Swapping side chains on a nanobody against a nuclear transport factor 2 family protein

The starting design is a nanobody modelled with all three CDR loops against a nuclear transport factor 2 family protein from Hyphomicrobiales, or possibly one domain of it. All structures and binding effects here come from prediction, not laboratory measurement.

Target: MALRDIWADYESAWAQTDPNKRSDALRRTLDGTFVYVDPNIRTEGHEQLSQYIGELQKNIPGMRVITRSFAEHHGSCLVNWTLEDGQDNAVAAGVTCGECGANGLLLKASVFYGSPAS

Starting design: QVQLVESGGGLVQAGGSLRLSCAASGSINYIPSMGWYRQAPGKERELVAAIKNNGDTEYADSVKGRFTISRDNAKNTVYLQMNSLKPEDTAVYYCNFYALIIEGGKIKFEDYWGKGTPVTVSS

A model of the two together, with the target as the first chain:
Amino acid sequence: MALRDIWADYESAWAQTDPNKRSDALRRTLDGTFVYVDPNIRTEGHEQLSQYIGELQKNIPGMRVITRSFAEHHGSCLVNWTLEDGQDNAVAAGVTCGECGANGLLLKASVFYGSPAS
Amino acid sequence: QVQLVESGGGLVQAGGSLRLSCAASGSINYIPSMGWYRQAPGKERELVAAIKNNGDTEYADSVKGRFTISRDNAKNTVYLQMNSLKPEDTAVYYCNFYALIIEGGKIKFEDYWGKGTPVTVSS
Repeated sequence: MALRDIWADYESAWAQTDPNKRSDALRRTLDGTFVYVDPNIRTEGHEQLSQYIGELQKNIPGMRVITRSFAEHHGSCLVNWTLEDGQDNAVAAGVTCGECGANGLLLKASVFYGSPAS
Repeated sequence: QVQLVESGGGLVQAGGSLRLSCAASGSINYIPSMGWYRQAPGKERELVAAIKNNGDTEYADSVKGRFTISRDNAKNTVYLQMNSLKPEDTAVYYCNFYALIIEGGKIKFEDYWGKGTPVTVSS
């Protein structure tokens, strides 16, 4: 499976409101040692990330992550994305650097939101 | 910094109407919820009405059918149309935004409050 396809499947978890289906998507795409990092939080494994996604969804009904560009090399990817709610309102944008392991599962996602305030 | 400014309060006779508005200044990325609270002397602050970004509304039982909340996302403004006012509606009314800001590269969800606008309903 190509890294783009694994990443797209991982991204789908961010829109999944059923905690069981969300956890299933995370388990099939993320290594058990997966690390998620953004400016607010660092999570390890599937459960912490699933809980964090669920908390964001409470405040952003219909939340989904939309890939705007995708580049990859040697098991790393650089993804420009936008975050939208269920009414297509822009909520945030950012860049994520992803790393994939030899087993075809994601090992790390490092997230940066938009530009810093001037 | 985010700052909320209320307007539209004042003195009104029972049965009358008032329209409150509250606008935000400053940099806000997304506002999941806007609302109005009120506090009468000697009482705790209570929710009057709230409106989510998807349009869902919530009202206190005491105001249902008389008050209408609405929001203008382009202006970051919330409104409260208060009809059929009663002396029991006398209170200081506060607007509240639960807002997302991006500051220093971090996402923050925070409550912002206005200073309050007095509403007095006379018999």

Numbering runs sequentially along each chain, without an antibody scheme. The binder's Tyr30 (CDR1) rests against the target's Ile60, Asp85 and Val91, and both it and Asn53 (CDR2) hydrogen-bond to Asp85. Pro32 (CDR1) meets the target's Asn59. In CDR3, Lys106 lies on the target's Pro39, Ile102 and Ile107 on Tyr113, and Phe109 on Asn59 and Ile60, while the backbone of Ile107 hydrogen-bonds to Asn40.

Each trial alters the binder and is compared with the reference, the best design so far.

Problem 1. In CDR3, Tyr98 grazes the target's Asn59, and Ile107 contacts Asn40 and Tyr113. Do Tyr98Gly and Ile107Ser strengthen the predicted hold?

Solution. No, predicted binding weakens, and the model cannot place the variant confidently. Both swaps remove nonpolar bulk, but either could be responsible.

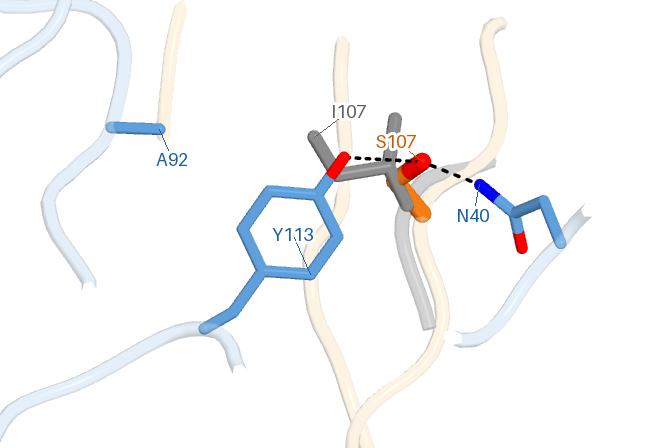
Ile107Ser near the target's Asn40, Ala92 and Tyr113, with the old side chain gray, the new one orange and target residues blue. Each close-up shows one of several predicted models, with close polar atoms joined by dashes; the text goes by what most predictions agree on, which may be fewer bonds.

Problem 2. Tyr98 only brushes the target's Asn59. Does the Tyr98Trp variant outperform the reference in predicted binding?

Solution. No, it underperforms, with no reliable pose. Tryptophan is wider and lacks the hydroxyl, so aromatic character alone seems insufficient.

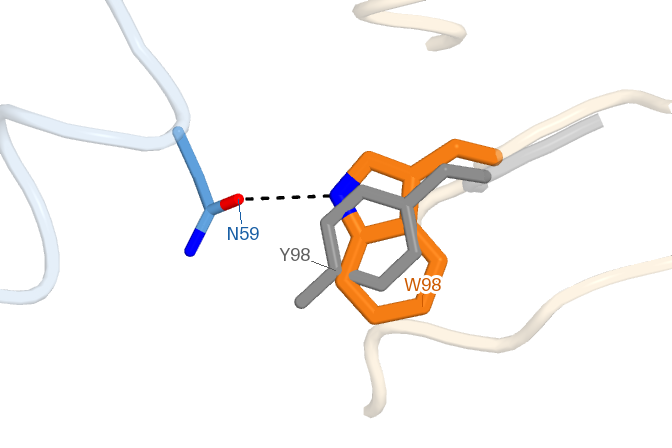
Tyr98Trp beside the target's Asn59.

Problem 3. Tyr30 lies on the target's Ile60, Asp85 and Val91 and hydrogen-bonds to Asp85. Is predicted binding lost with Tyr30His?

Solution. Yes, it declines, and placement becomes uncertain. Histidine is shorter and more polar, so it probably cannot both cover the nonpolar residues and reach the aspartate.

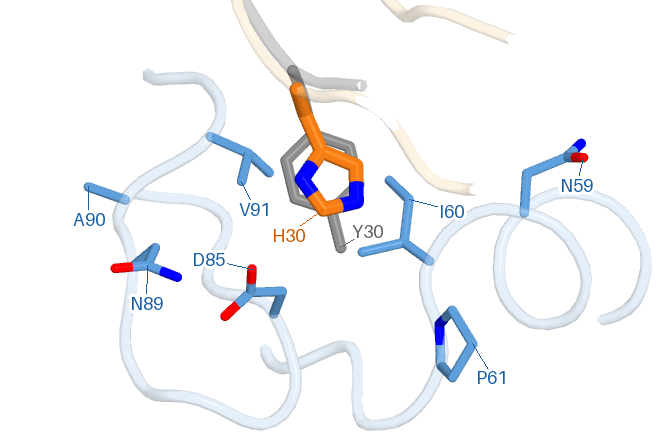
Tyr30His among target residues including Ile60, Asp85 and Val91.

Problem 4. Tyr98 sits just within reach of the target's Asn59. Does Tyr98Arg make a better or a worse predicted binder?

Solution. A worse one, without a dependable pose. Tyrosine's faint contact does not explain this sensitivity; perhaps its ring supports the binder's own loop.

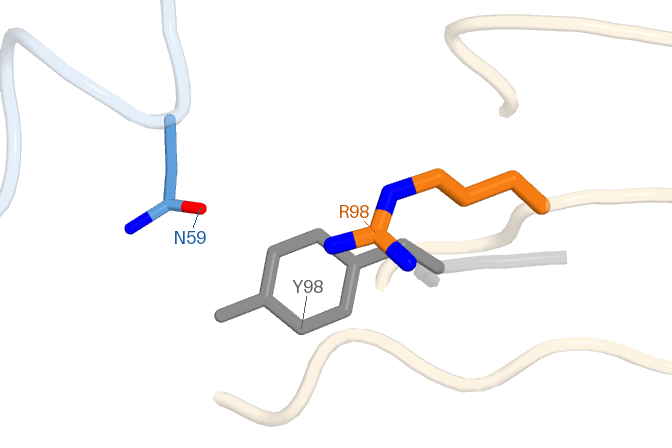
Tyr98Arg beside the target's Asn59.

Problem 5. Asn29, in CDR1, skims the target's Ala90 and Val91. Does Asn29Tyr tighten the modelled grip?

Solution. No, predicted binding gets weaker, and no convincing arrangement emerges. A large ring may crowd this edge or reshape the loop carrying Tyr30.

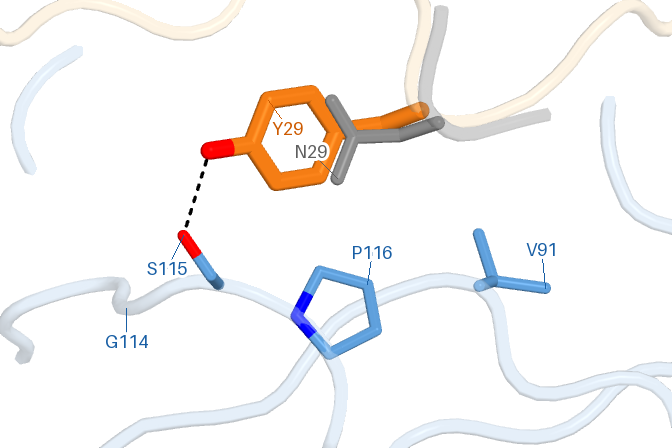
Asn29Tyr near the target's Val91, Gly114, Ser115 and Pro116.

Problem 6. Ser33, in CDR1, has no consistent target contact, while Asn53 hydrogen-bonds to the target's Asp85. Is a variant with Ser33Thr and Asn53Tyr expected to outperform the reference?

Solution. No, it underperforms and cannot be positioned with confidence. Tyrosine may be too long to reproduce asparagine's bond, though the threonine could also matter.

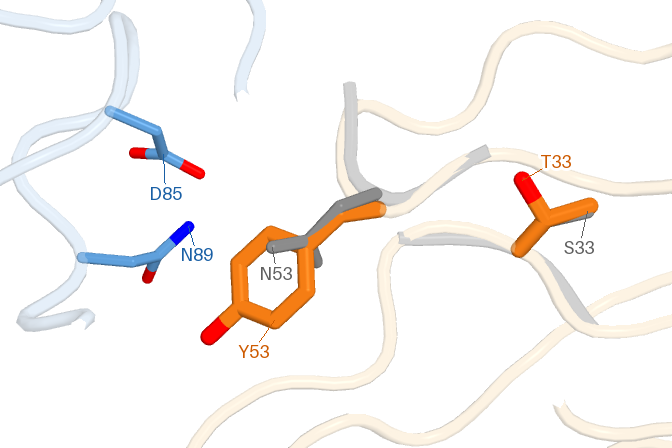
Asn53Tyr and Ser33Thr laid onto the earlier design's pose, with the target's Asp85 and Asn89.

Problem 7. Tyr30 contacts the target's Ile60, Asp85 and Val91, and Gly105 in CDR3 grazes Pro39 and Tyr113. Is modelled binding lost with Tyr30His and Gly105Asp?

Solution. Yes, it declines, leaving the pose unresolved. Tyr30His was already unfavorable alone, and the aspartate does not rescue it.

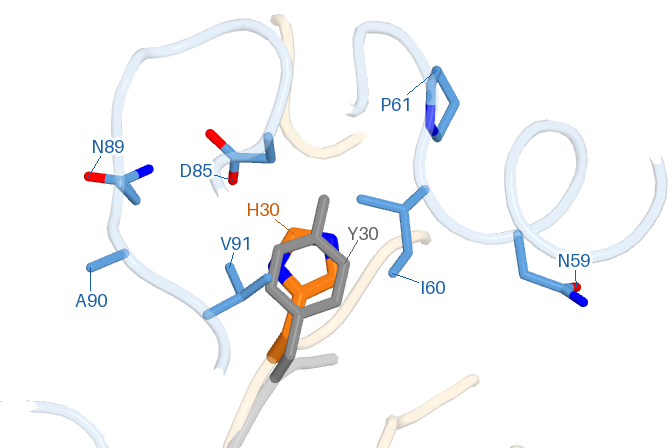
Tyr30His with nearby target residues including Ile60, Asp85 and Val91.

Problem 8. Ile107 meets the target's Asn40 and Tyr113, while neighboring Lys108 has no lasting target contact. Do Ile107Leu and Lys108Ile yield a better or a worse predicted binder?

Solution. A far better one, which becomes the reference, so both swaps carry forward. Leu107 keeps the same contacts and Ile108 still makes no steady ones, so contacts do not explain the gain. Leucine might fit Tyr113 more comfortably, or isoleucine, which favors extended backbones, might steady CDR3.

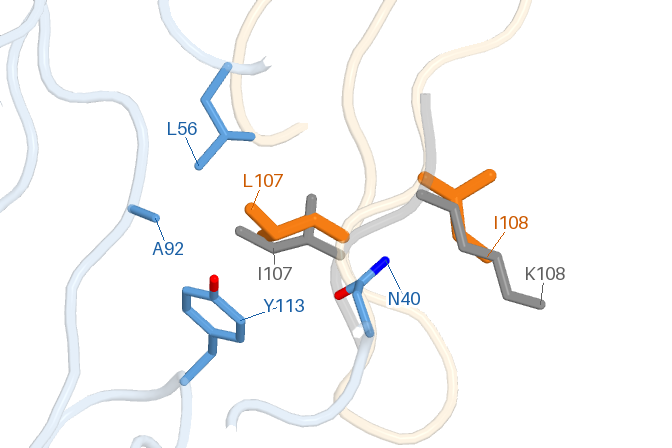
Ile107Leu and Lys108Ile, with the target's Asn40, Leu56, Ala92 and Tyr113.

Problem 9. Tyr30 covers the target's Ile60 and Val91 and bonds to Asp85. Does Tyr30Val strengthen predicted binding?

Solution. No, it gets much weaker, with no trustworthy pose. Valine is nonpolar but short and has no side-chain donor. Together with the histidine result, this suggests that tyrosine's reach and hydroxyl matter.

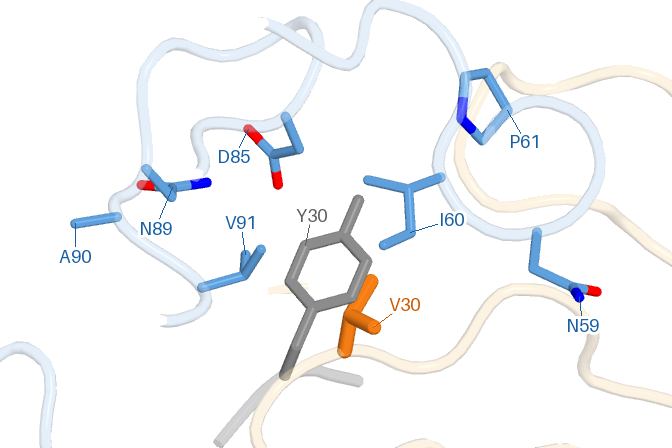
Tyr30Val facing target residues including Ile60, Asp85 and Val91.

Problem 10. Asn29 brushes the target's Ala90 and Val91, and Leu107 contacts Asn40 and Tyr113. Does a variant with Asn29Leu and Leu107Arg outperform the reference in the model?

Solution. No, it falls far short, and its placement is unclear. Arginine brings charge to a nonpolar contact, a plausible cost, but position 29 has also proved sensitive.

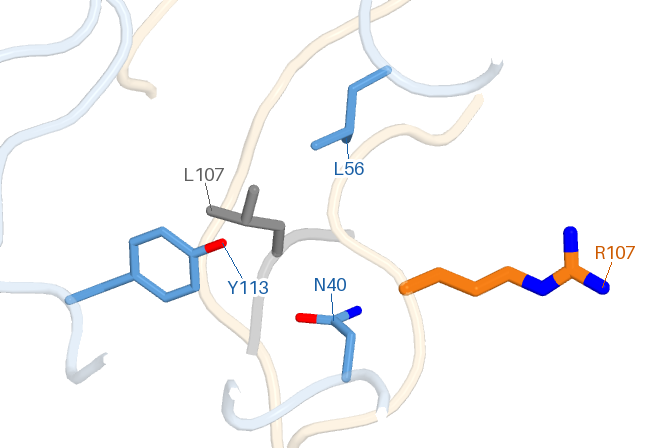
Leu107Arg laid onto the earlier design's pose, with the target's Asn40, Leu56 and Tyr113.

Problem 11. Asn53 bonds to the target's Asp85, and Leu107 meets Asn40 and Tyr113. Is predicted binding lost with Asn53Tyr and Leu107Ile?

Solution. Yes, it declines sharply, and the model finds no secure pose. The variant replaces a partner of Asp85 and undoes part of trial 8; either may contribute.

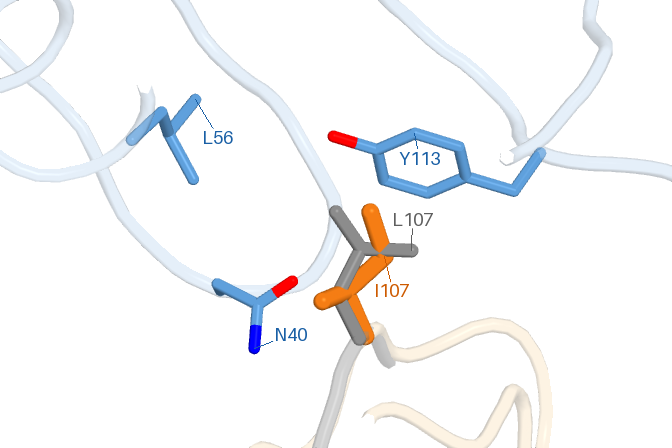
Leu107Ile near the target's Asn40, Leu56 and Tyr113.

Problem 12. With Asn53 still bonded to the target's Asp85, and Leu107 against Asn40 and Tyr113, do Asn53Arg and Leu107Ile make a better or a worse predicted binder?

Solution. A far worse one. Ile107 retains leucine's contacts, but Arg53 rests on the target's Asn89 instead of bonding to Asp85. Despite its complementary charge, arginine may overshoot the aspartate, although its effect cannot be separated from the isoleucine's.

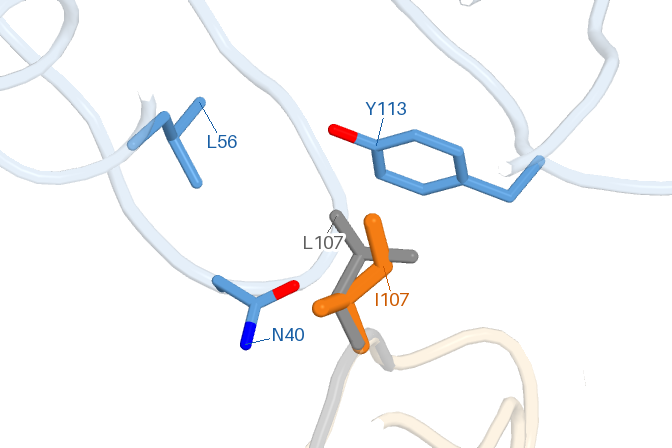
Leu107Ile with the target's Asn40, Leu56 and Tyr113.

Problem 13. Tyr30 contacts the target's Ile60, Asp85 and Val91, while Leu100 in CDR3 just reaches Val91. Do Tyr30Met and Leu100Tyr strengthen the predicted hold?

Solution. No, it weakens greatly, with no credible pose. Methionine cannot donate tyrosine's hydrogen bond, and a ring at 100 might crowd the same patch.

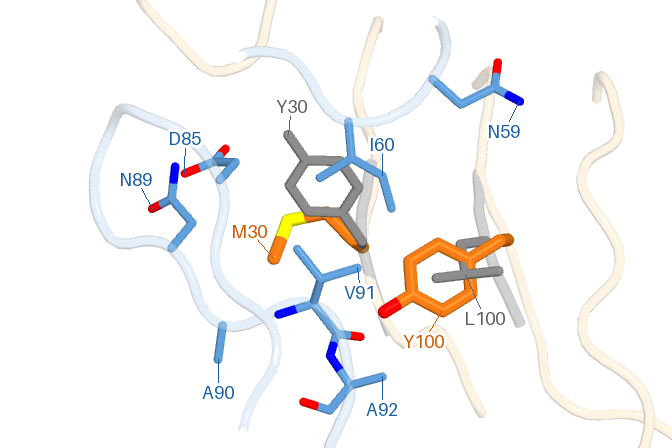
Tyr30Met and Leu100Tyr laid onto the earlier design's pose, near target residues including Ile60, Asp85 and Val91.

Problem 14. Leu100 skims the target's Val91, and Leu107 meets Asn40 and Tyr113. Is a variant with Leu100Lys and Leu107Lys predicted to outperform the reference?

Solution. No, it underperforms by a wide margin and cannot be placed reliably. Charges beside largely nonpolar surface probably lose water without gaining a partner, though neither swap is tested alone.

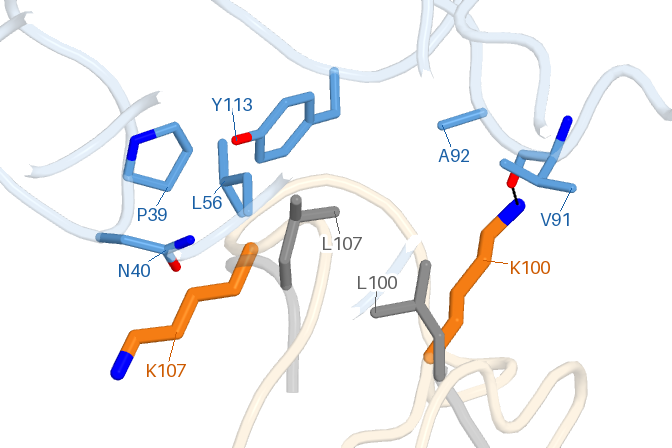
Leu107Lys and Leu100Lys, with target residues including Asn40, Val91 and Tyr113.

Problem 15. In the current reference, Pro32 makes only glancing contact with the target's Asn59. Is predicted binding lost with Pro32Asn?

Solution. No, it is gained, and this variant becomes the reference. Asn32 hydrogen-bonds to the backbone of Asn59. Proline has no hydrogen-bond donor, so this new polar link is the likely benefit.

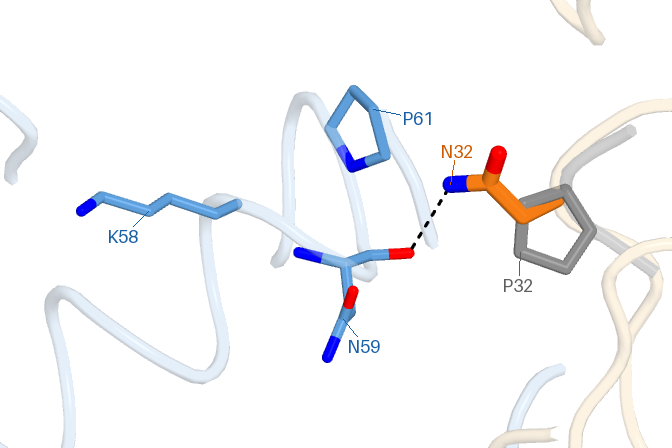
Pro32Asn beside the target's Lys58, Asn59 and Pro61.

Problem 16. Leu100 grazes the target's Val91, and Phe109 lies on Asn59 and Ile60. Do Leu100Ala and Phe109Tyr give a better or a worse predicted binder?

Solution. A far worse one, whose pose is uncertain. Alanine may leave a gap, or the added hydroxyl may lack room or a partner.

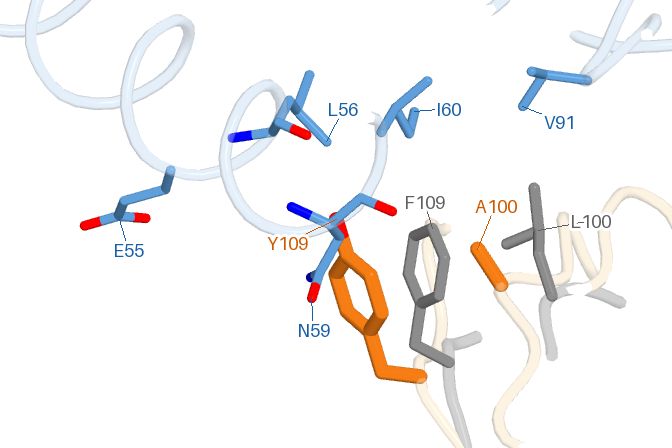
Phe109Tyr and Leu100Ala laid onto the earlier design's pose, near target residues including Asn59, Ile60 and Val91.

Problem 17. Asn32 bonds to the backbone of the target's Asn59, and Leu107 contacts Asn40 and Tyr113. Do Asn32Arg and Leu107Ile strengthen modelled binding?

Solution. No, it gets much weaker. Ile107 keeps leucine's contacts, but Arg32 trades the hydrogen bond for contact with the target's Pro61, and the binder's Tyr30 comes off Ile60. The long arginine may displace CDR1, though the swap at 107 could share the blame.

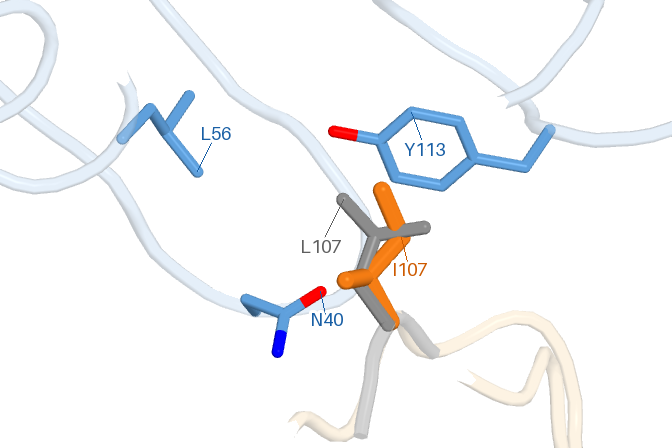
Leu107Ile beside the target's Asn40, Leu56 and Tyr113.

The best design comes from trial 15 and carries Pro32Asn, Ile107Leu and Lys108Ile. It is predicted to bind far better than the start, with moderate confidence in the interface.

Final design: QVQLVESGGGLVQAGGSLRLSCAASGSINYINSMGWYRQAPGKERELVAAIKNNGDTEYADSVKGRFTISRDNAKNTVYLQMNSLKPEDTAVYYCNFYALIIEGGKLIFEDYWGKGTPVTVSS

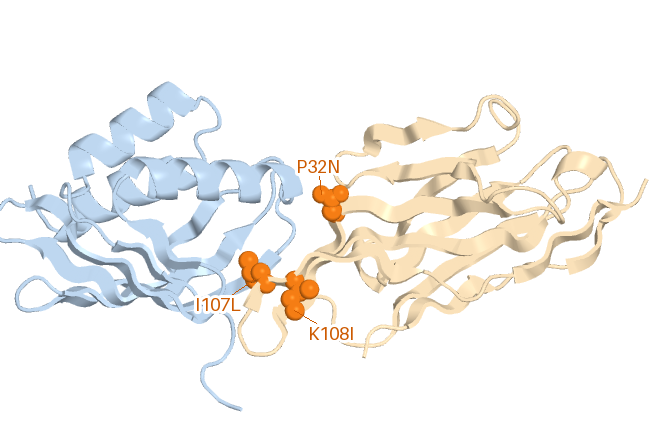
The whole final complex, with the target pale blue, the binder pale orange and side chains that differ from the start as orange spheres.

What does this target want from a binder? The predictions favor tyrosine at binder position 30, covering the target's Ile60 and Val91 while bonding to Asp85. Around it they favor short polar side chains: Asn32 for the backbone of the target's Asn59, and Asn53 for Asp85. The binder's Asn54 also rests on the target's Gln87.

In CDR3 they favor keeping Tyr98, which in the final model lies against the target's Asn59 and hydrogen-bonds to it, and Phe109, which covers Asn59 and Ile60. Lys106 rests on the target's Pro39. Leu107 supplies a nonpolar side chain for the target's Tyr113 and a backbone bond to Asn40, and is favored as a pair with Ile108.

The predictions discourage replacing Tyr30 or Tyr98, or putting a large ring at 29. More tentatively, since these swaps never come alone, they disfavor long side chains at 32 and 53, charged or small polar ones at 107, and changes to Leu100 or Phe109. Even a residue that hardly touches the target may be worth keeping.